Client: The target is the PepSY domain-containing protein from Elstera, possibly a single domain of it: MLRFASAALALTLIAGGASAATLCKPAATPVSEDSVREMLTGKGYKDLKFGKDDGCMEAKGHNAAGKRVEIYIDPANGQIVKVKGE

The starting antibody Fv is: VH: QVQLQESGPGLVKPSETLSLTCTVSGGSISSDDWSWIRQPPGKGLEWIGYIYSSGTTKYNPSLKSRVTISVDTSKKQFSLKLSSVTAADTAVYYCARDDGKFPFDGLDIWGQGTMVTVSS VL: QSALTQPASVSGSPGQSITISCTGTSSDVGSLEYVSWYQQHPGKAPKFMIYDVSKRYSGVSNRFSGSKSGNTASLTISGLQAEDEADYYCSSFDDDDNGAFGGGTKLTVL

Folding the sequences together gives this model.
Amino acid sequence: MLRFASAALALTLIAGGASAATLCKPAATPVSEDSVREMLTGKGYKDLKFGKDDGCMEAKGHNAAGKRVEIYIDPANGQIVKVKGE
Amino acid sequence: QVQLQESGPGLVKPSETLSLTCTVSGGSISSDDWSWIRQPPGKGLEWIGYIYSSGTTKYNPSLKSRVTISVDTSKKQFSLKLSSVTAADTAVYYCARDDGKFPFDGLDIWGQGTMVTVSS
Amino acid sequence: QSALTQPASVSGSPGQSITISCTGTSSDVGSLEYVSWYQQHPGKAPKFMIYDVSKRYSGVSNRFSGSKSGNTASLTISGLQAEDEADYYCSSFDDDDNGAFGGGTKLTVL
């Protein structure tokens, strides 16, 4: 006599701080600001100031045309992942 | 801690040049962006212009033909010259810092302001 | 004429919340990507309060908050206190660094 007991799925809602996934993953050893500044300057960006946003390294400044830009850089590899204002 | 102080003549005759200096203490001048703002008595704030850490300047279009902003890094000073003044240029003049991490975000440190009256 | 429009005055009673609006009147400044708010008491320099639309500057009470919807930015002051009576200015820049202040709003605490 085999009876399948309906296993009540215990919903373990972990009430952790639910945040949306960030654009970038923080890096334990991020690329240097100096290396990113050199790369961005070589692309014609200027007036660069650096900070952090959305897990990314963020550079604010002007593009070659003089427009305000915000540039998001992956801190692990120094690649541009997003540009606002272009 | 960074502090800013405006200095210059409080009275300027019409048609002459208004000249102000902002002295920066407690920080570096070479890494930040700097601005001049004015406020006529009983009126609102008017942006005059910026000088960026690169040395590039940006001026309010309505004032551009009469404005020069410059920096002297060795003296930790930046200056405003406004030529051909009239009574409409009577105002409190402020110098301010745009913090060096995020240009365009705002003016986080202000001087106390200096009153400049244009009168014969 | 300012590219940013603010009401000339607003009023509230102690303990209430009030909102001060800042509406862009041009497409570039009207995007309000770089909105900041300043508080000015009589005879004093402006004080930096809010930047990047909604971020509080260091030492600013959490009673002050900023937001944006469309071409209108808002400064909200909760738990209104007598010391909040001041002039308030919004500011923004377009993508060519043409900056503007709003005309200012006088807040009266009744």

Consultant: Every structure and binding outcome here comes from a prediction model, not from measurement.

Client: Numbering each chain sequentially, what does VH p.Tyr52Leu do in CDR-H2?

Consultant: It ranks higher than the starting design and becomes the reference. With tyrosine, the model finds no reliable binding arrangement; leucine settles against target Asp47. A smaller, nonaromatic side chain probably fits this spot more easily.

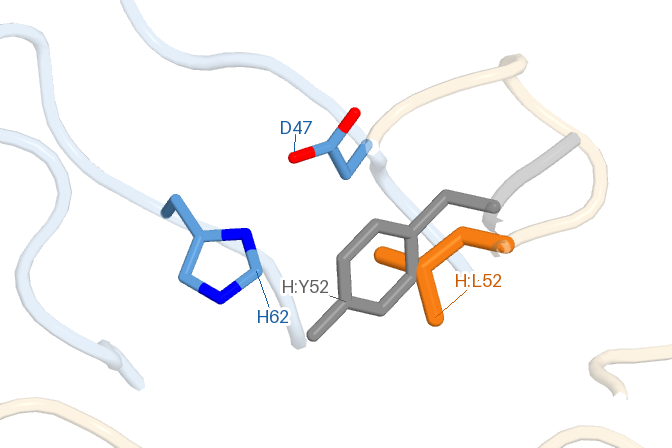
VH p.Tyr52Leu near target Asp47 and His62, with the old side chain gray, the new one orange and target residues blue. Throughout, dashed lines are the polar contacts of just the one model drawn; the text goes by what most predictions agree on, which may be fewer bonds.

Client: And VL p.Asp97Tyr, in CDR-L3?

Consultant: That is a large predicted loss. The aspartate lies against target His62 and Arg68, with a hydrogen bond to the histidine and a salt bridge to the arginine. Tyrosine removes the charge and adds bulk, which may be why no convincing complex forms.

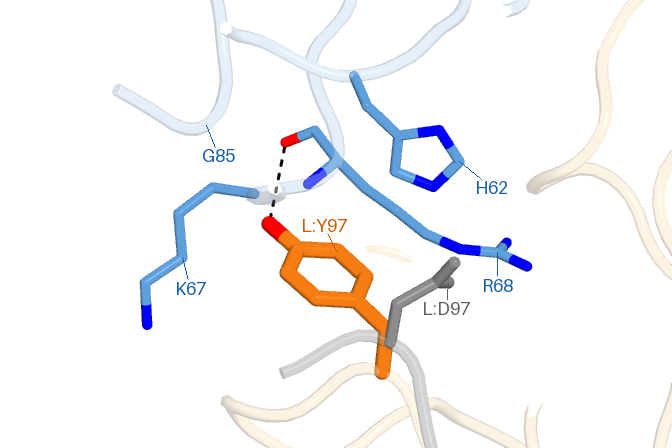
VL p.Asp97Tyr with target His62, Lys67, Arg68 and Gly85.

Client: How does VH p.Ser54Asn fare?

Consultant: It scores below the reference. This CDR-H2 serine nestles against target Asp47 and hydrogen-bonds to it, whereas asparagine leaves the placement uncertain. An amide can also donate hydrogen bonds, so the short reach of the hydroxyl may be what matters.

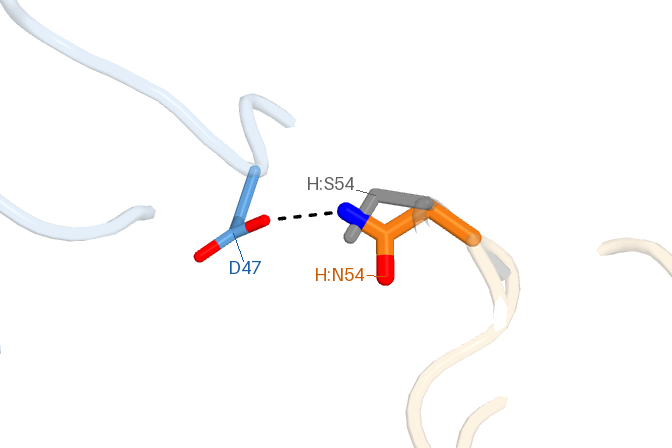
VH p.Ser54Asn beside target Asp47.

Client: What about VL p.Asp97Ser?

Consultant: It underperforms in silico. Serine hydrogen-bonds to the backbone of target Gly66 and Arg68, but gives up the salt bridge and the His62 contacts. Elsewhere, VH Phe102 gains contact with target Phe50 and Gly51, and VL Glu33 with target Lys84, while VH Thr56 leaves target Asp47. The new contacts apparently cannot make up for the aspartate.

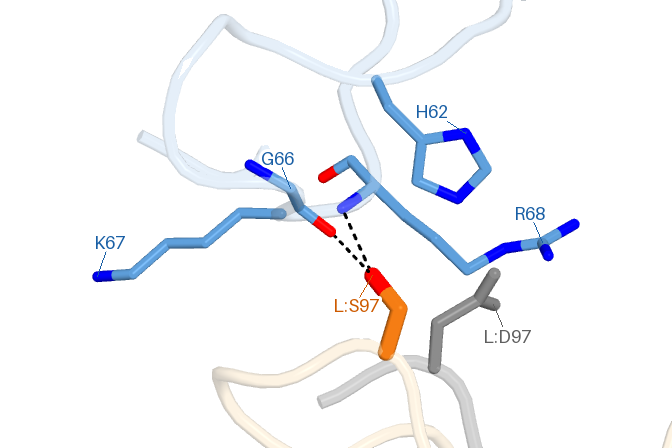
VL p.Asp97Ser with target His62, Gly66, Lys67 and Arg68.

Client: And VL p.Asp97Val?

Consultant: By the model, it is less likely to bind, and its position on the target is unresolved. Valine's side chain offers neither charge nor hydrogen bonds to target His62 and Arg68. Aromatic, small polar and aliphatic replacements all fall short here, pointing to the negative charge, so VL Asp97 stays.

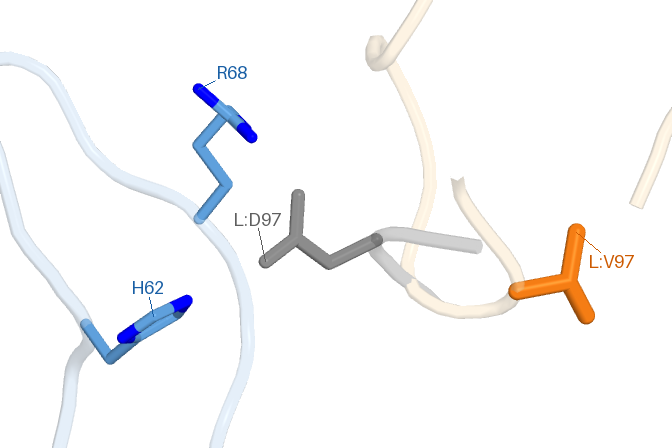
VL p.Asp97Val, laid onto the earlier design's pose, with target His62 and Arg68.

Client: What happens with VH p.Phe102Thr, in CDR-H3?

Consultant: It ranks about level with the reference and is not carried forward. Phenylalanine rests on target Lys60, while threonine makes no lasting contact, and VH Thr56 again leaves target Asp47. Neither lost contact seems to count for much in this design.

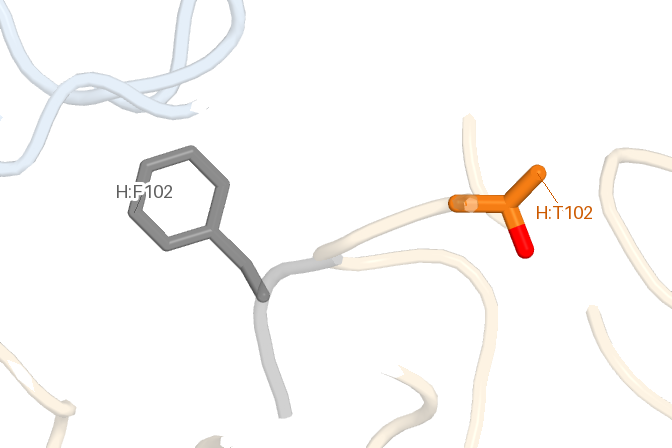
VH p.Phe102Thr, with the old binder laid onto the new pose and no target residue close enough to draw.

Client: And next door, VH p.Pro103Phe?

Consultant: A predicted gain, and it becomes the reference. Proline only grazes target Arg68. Phenylalanine spreads over target Lys49, Phe50, Gly51 and Lys60 and makes a backbone hydrogen bond with Lys60, while VH Phe102 loses its contact with that lysine. Glycine leaves a strand's surface open and lysines have long hydrocarbon stems, so this patch plausibly suits a flat ring.

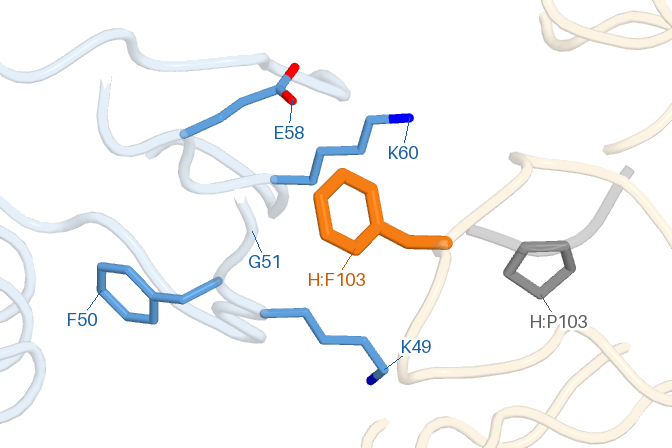
VH p.Pro103Phe, with the old binder laid onto the new pose, by target Lys49, Phe50, Gly51, Glu58 and Lys60.

Client: What does VH p.Ser53Gly do?

Consultant: It ranks lower. The CDR-H2 serine hydrogen-bonds to target Lys49, which glycine scarcely reaches. Losing the hydroxyl is the likely cause, though glycine may also loosen the loop.

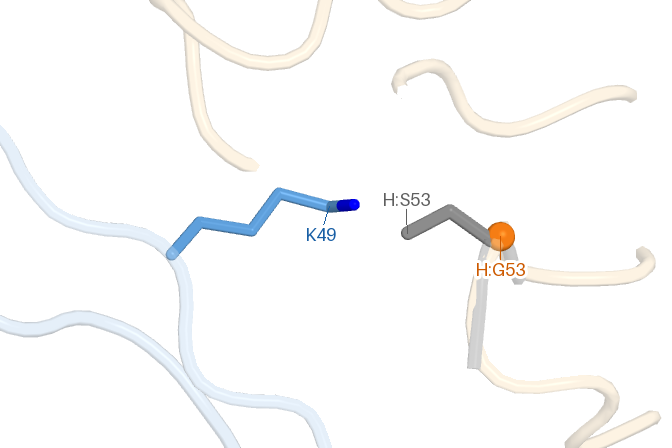
VH p.Ser53Gly beside target Lys49.

Client: How about VH p.Asp33Trp, in CDR-H1?

Consultant: It scores far below the reference. Aspartate forms a salt bridge with target Lys49; with tryptophan, the model cannot place the antibody reliably. The lost charge and the added bulk could both contribute.

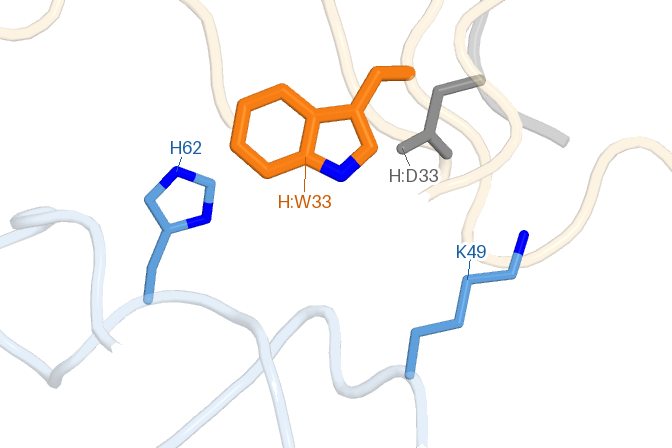
VH p.Asp33Trp with target Lys49 and His62.

Client: What comes of VL p.Phe93Tyr, in CDR-L3?

Consultant: A large predicted loss. Both rings lie against target Arg68, but with tyrosine the antibody shifts and VH Thr56 comes off target Asp47. The contacts do not explain so big a drop; perhaps there is no room for the hydroxyl.

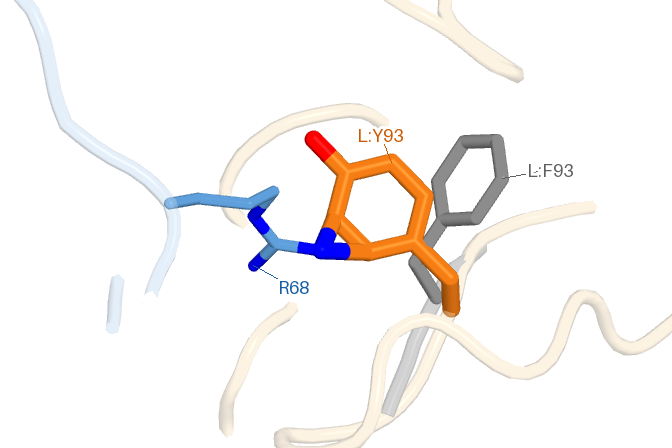
VL p.Phe93Tyr, with the old binder laid onto the new pose, beside target Arg68.

Client: And VH p.Tyr50Trp?

Consultant: It underperforms in silico. The CDR-H2 tyrosine brushes target His62 and Arg68, whereas tryptophan holds no consistent contact. The binding arrangement moves and the contact between VH Thr56 and target Asp47 disappears, suggesting that the wider ring fits poorly.

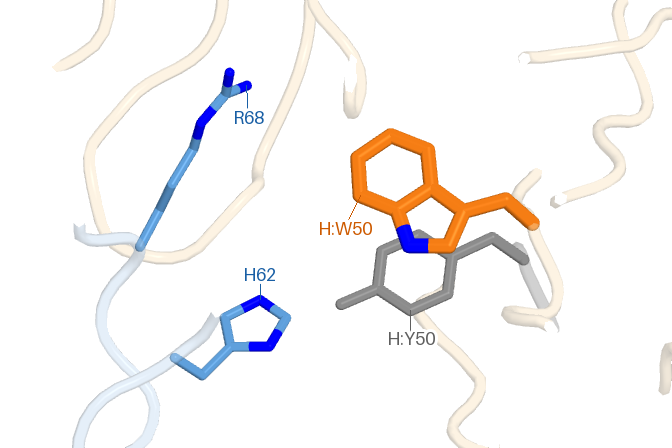
VH p.Tyr50Trp with target His62 and Arg68.

Client: What about VL p.Tyr34Ser, in CDR-L1?

Consultant: The model makes it less likely to bind. Tyrosine covers target Arg68 and Glu70, while serine only just reaches Glu70, and VH Thr56 loses target Asp47 here too. Serine keeps a hydroxyl, so the ring's broad surface is probably what is missed.

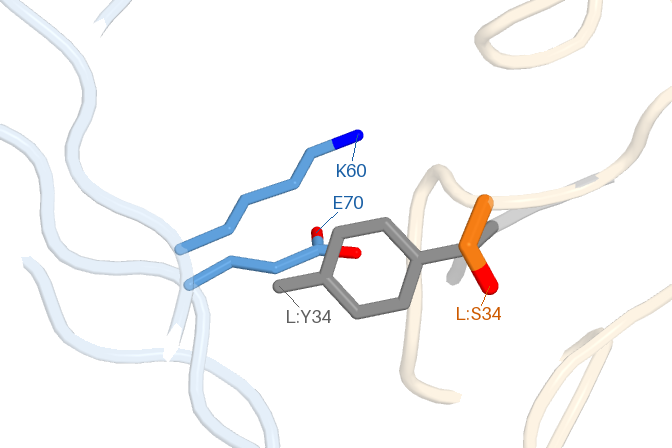
VL p.Tyr34Ser, with the old binder laid onto the new pose, near target Lys60 and Glu70.

Client: How does VH p.Leu52Phe compare?

Consultant: It ranks far lower. Leucine's contact with target Asp47 gives way to no dependable complex, as with the original tyrosine. Since phenylalanine has no hydroxyl, the ring itself looks like the obstacle.

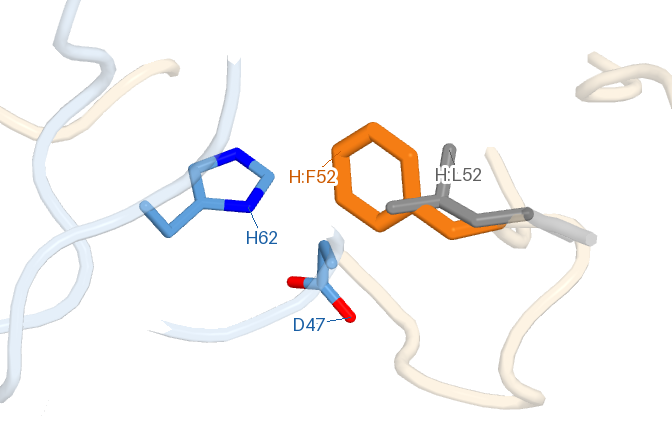
VH p.Leu52Phe with target Asp47 and His62.

Client: And VH p.Phe103Leu?

Consultant: It scores below the reference. Where phenylalanine lies firmly across the target strands, leucine only skims Lys49, Lys60, Gly61 and His62. The antibody shifts, bringing VL Glu33 near the like charge of target Glu70 and taking VH Thr56 off target Asp47. Hydrophobicity alone seems insufficient without the flat ring.

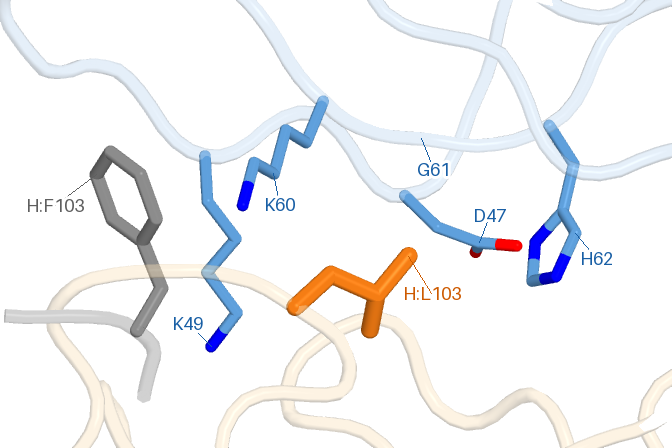
VH p.Phe103Leu, with the old binder laid onto the new pose, by target Asp47, Lys49, Lys60, Gly61 and His62.

Client: What does VL p.Tyr34Trp do?

Consultant: It outperforms the reference in silico by a wide margin and takes its place. Tryptophan keeps tyrosine's contacts with target Arg68 and Glu70, extends to Val69, Lys84 and Gly85, and hydrogen-bonds to Glu70. Elsewhere, VH Tyr50 gains a hydrogen bond to target His62, VH Asp98 a salt bridge to target Lys60, and VL Glu33 a backbone hydrogen bond with target Lys84. The larger ring, with its NH donor, appears to seat the whole interface better.

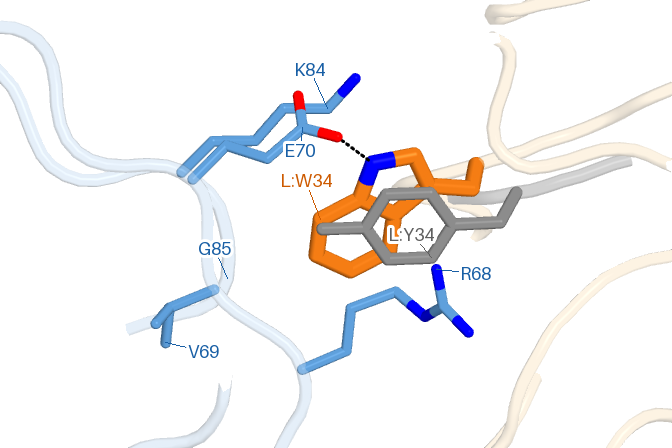
VL p.Tyr34Trp with target Arg68, Val69, Glu70, Lys84 and Gly85.

Client: And VL p.Asp52Asn, in CDR-L2?

Consultant: That brings a large predicted loss. Aspartate forms a salt bridge with target Lys84, while asparagine merely grazes target Lys60. VH Tyr50 also loses its bond to target His62, and VH Thr56 its contact with target Asp47. The two side chains are nearly the same size, which implicates the charge.

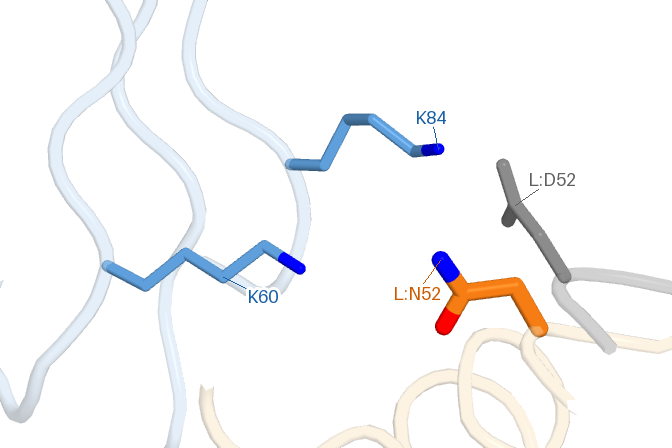
VL p.Asp52Asn with target Lys60 and Lys84.

Client: Which design comes out best overall?

Consultant: The one carrying VH p.Tyr52Leu, VH p.Pro103Phe and VL p.Tyr34Trp. It ranks far above the start, with a confidently predicted interface: VH: QVQLQESGPGLVKPSETLSLTCTVSGGSISSDDWSWIRQPPGKGLEWIGYILSSGTTKYNPSLKSRVTISVDTSKKQFSLKLSSVTAADTAVYYCARDDGKFFFDGLDIWGQGTMVTVSS VL: QSALTQPASVSGSPGQSITISCTGTSSDVGSLEWVSWYQQHPGKAPKFMIYDVSKRYSGVSNRFSGSKSGNTASLTISGLQAEDEADYYCSSFDDDDNGAFGGGTKLTVL

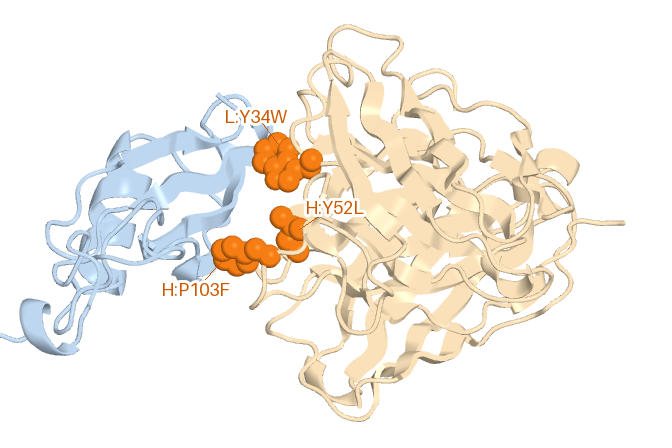
The final complex, with the target pale blue, the binder pale orange and side chains that differ from the start as orange spheres.

Client: So what does this target want from a binder?

Consultant: The predictions favor acidic side chains facing its lysine- and arginine-rich strands: VH Asp33 for target Lys49, VL Asp52 for Lys84, and VL Asp97 for Arg68 and His62. VH Asp98, VH Asp105 and VL Asp95 also form salt bridges, though no variant tests them, and VH Asp105 sits close to the like-charged target Glu70.

They also favor well-matched rings: phenylalanine at VH 103 over target Gly51 and its neighbors, tryptophan at VL 34 across target Arg68, Glu70 and Lys84, phenylalanine at VL 93 against Arg68, and tyrosine at VH 50 by His62. Near target Asp47 and Lys49, they prefer compact residues, with leucine at VH 52 and serines at VH 53 and 54. VH 102 seems tolerant, judging from one replacement.

By the model, the things to avoid are neutralizing the tested aspartates, losing the serine hydrogen bonds, putting a ring at VH 52, enlarging VH Tyr50 or VL Phe93, and shrinking the aromatic side chains at VH 103 and VL 34.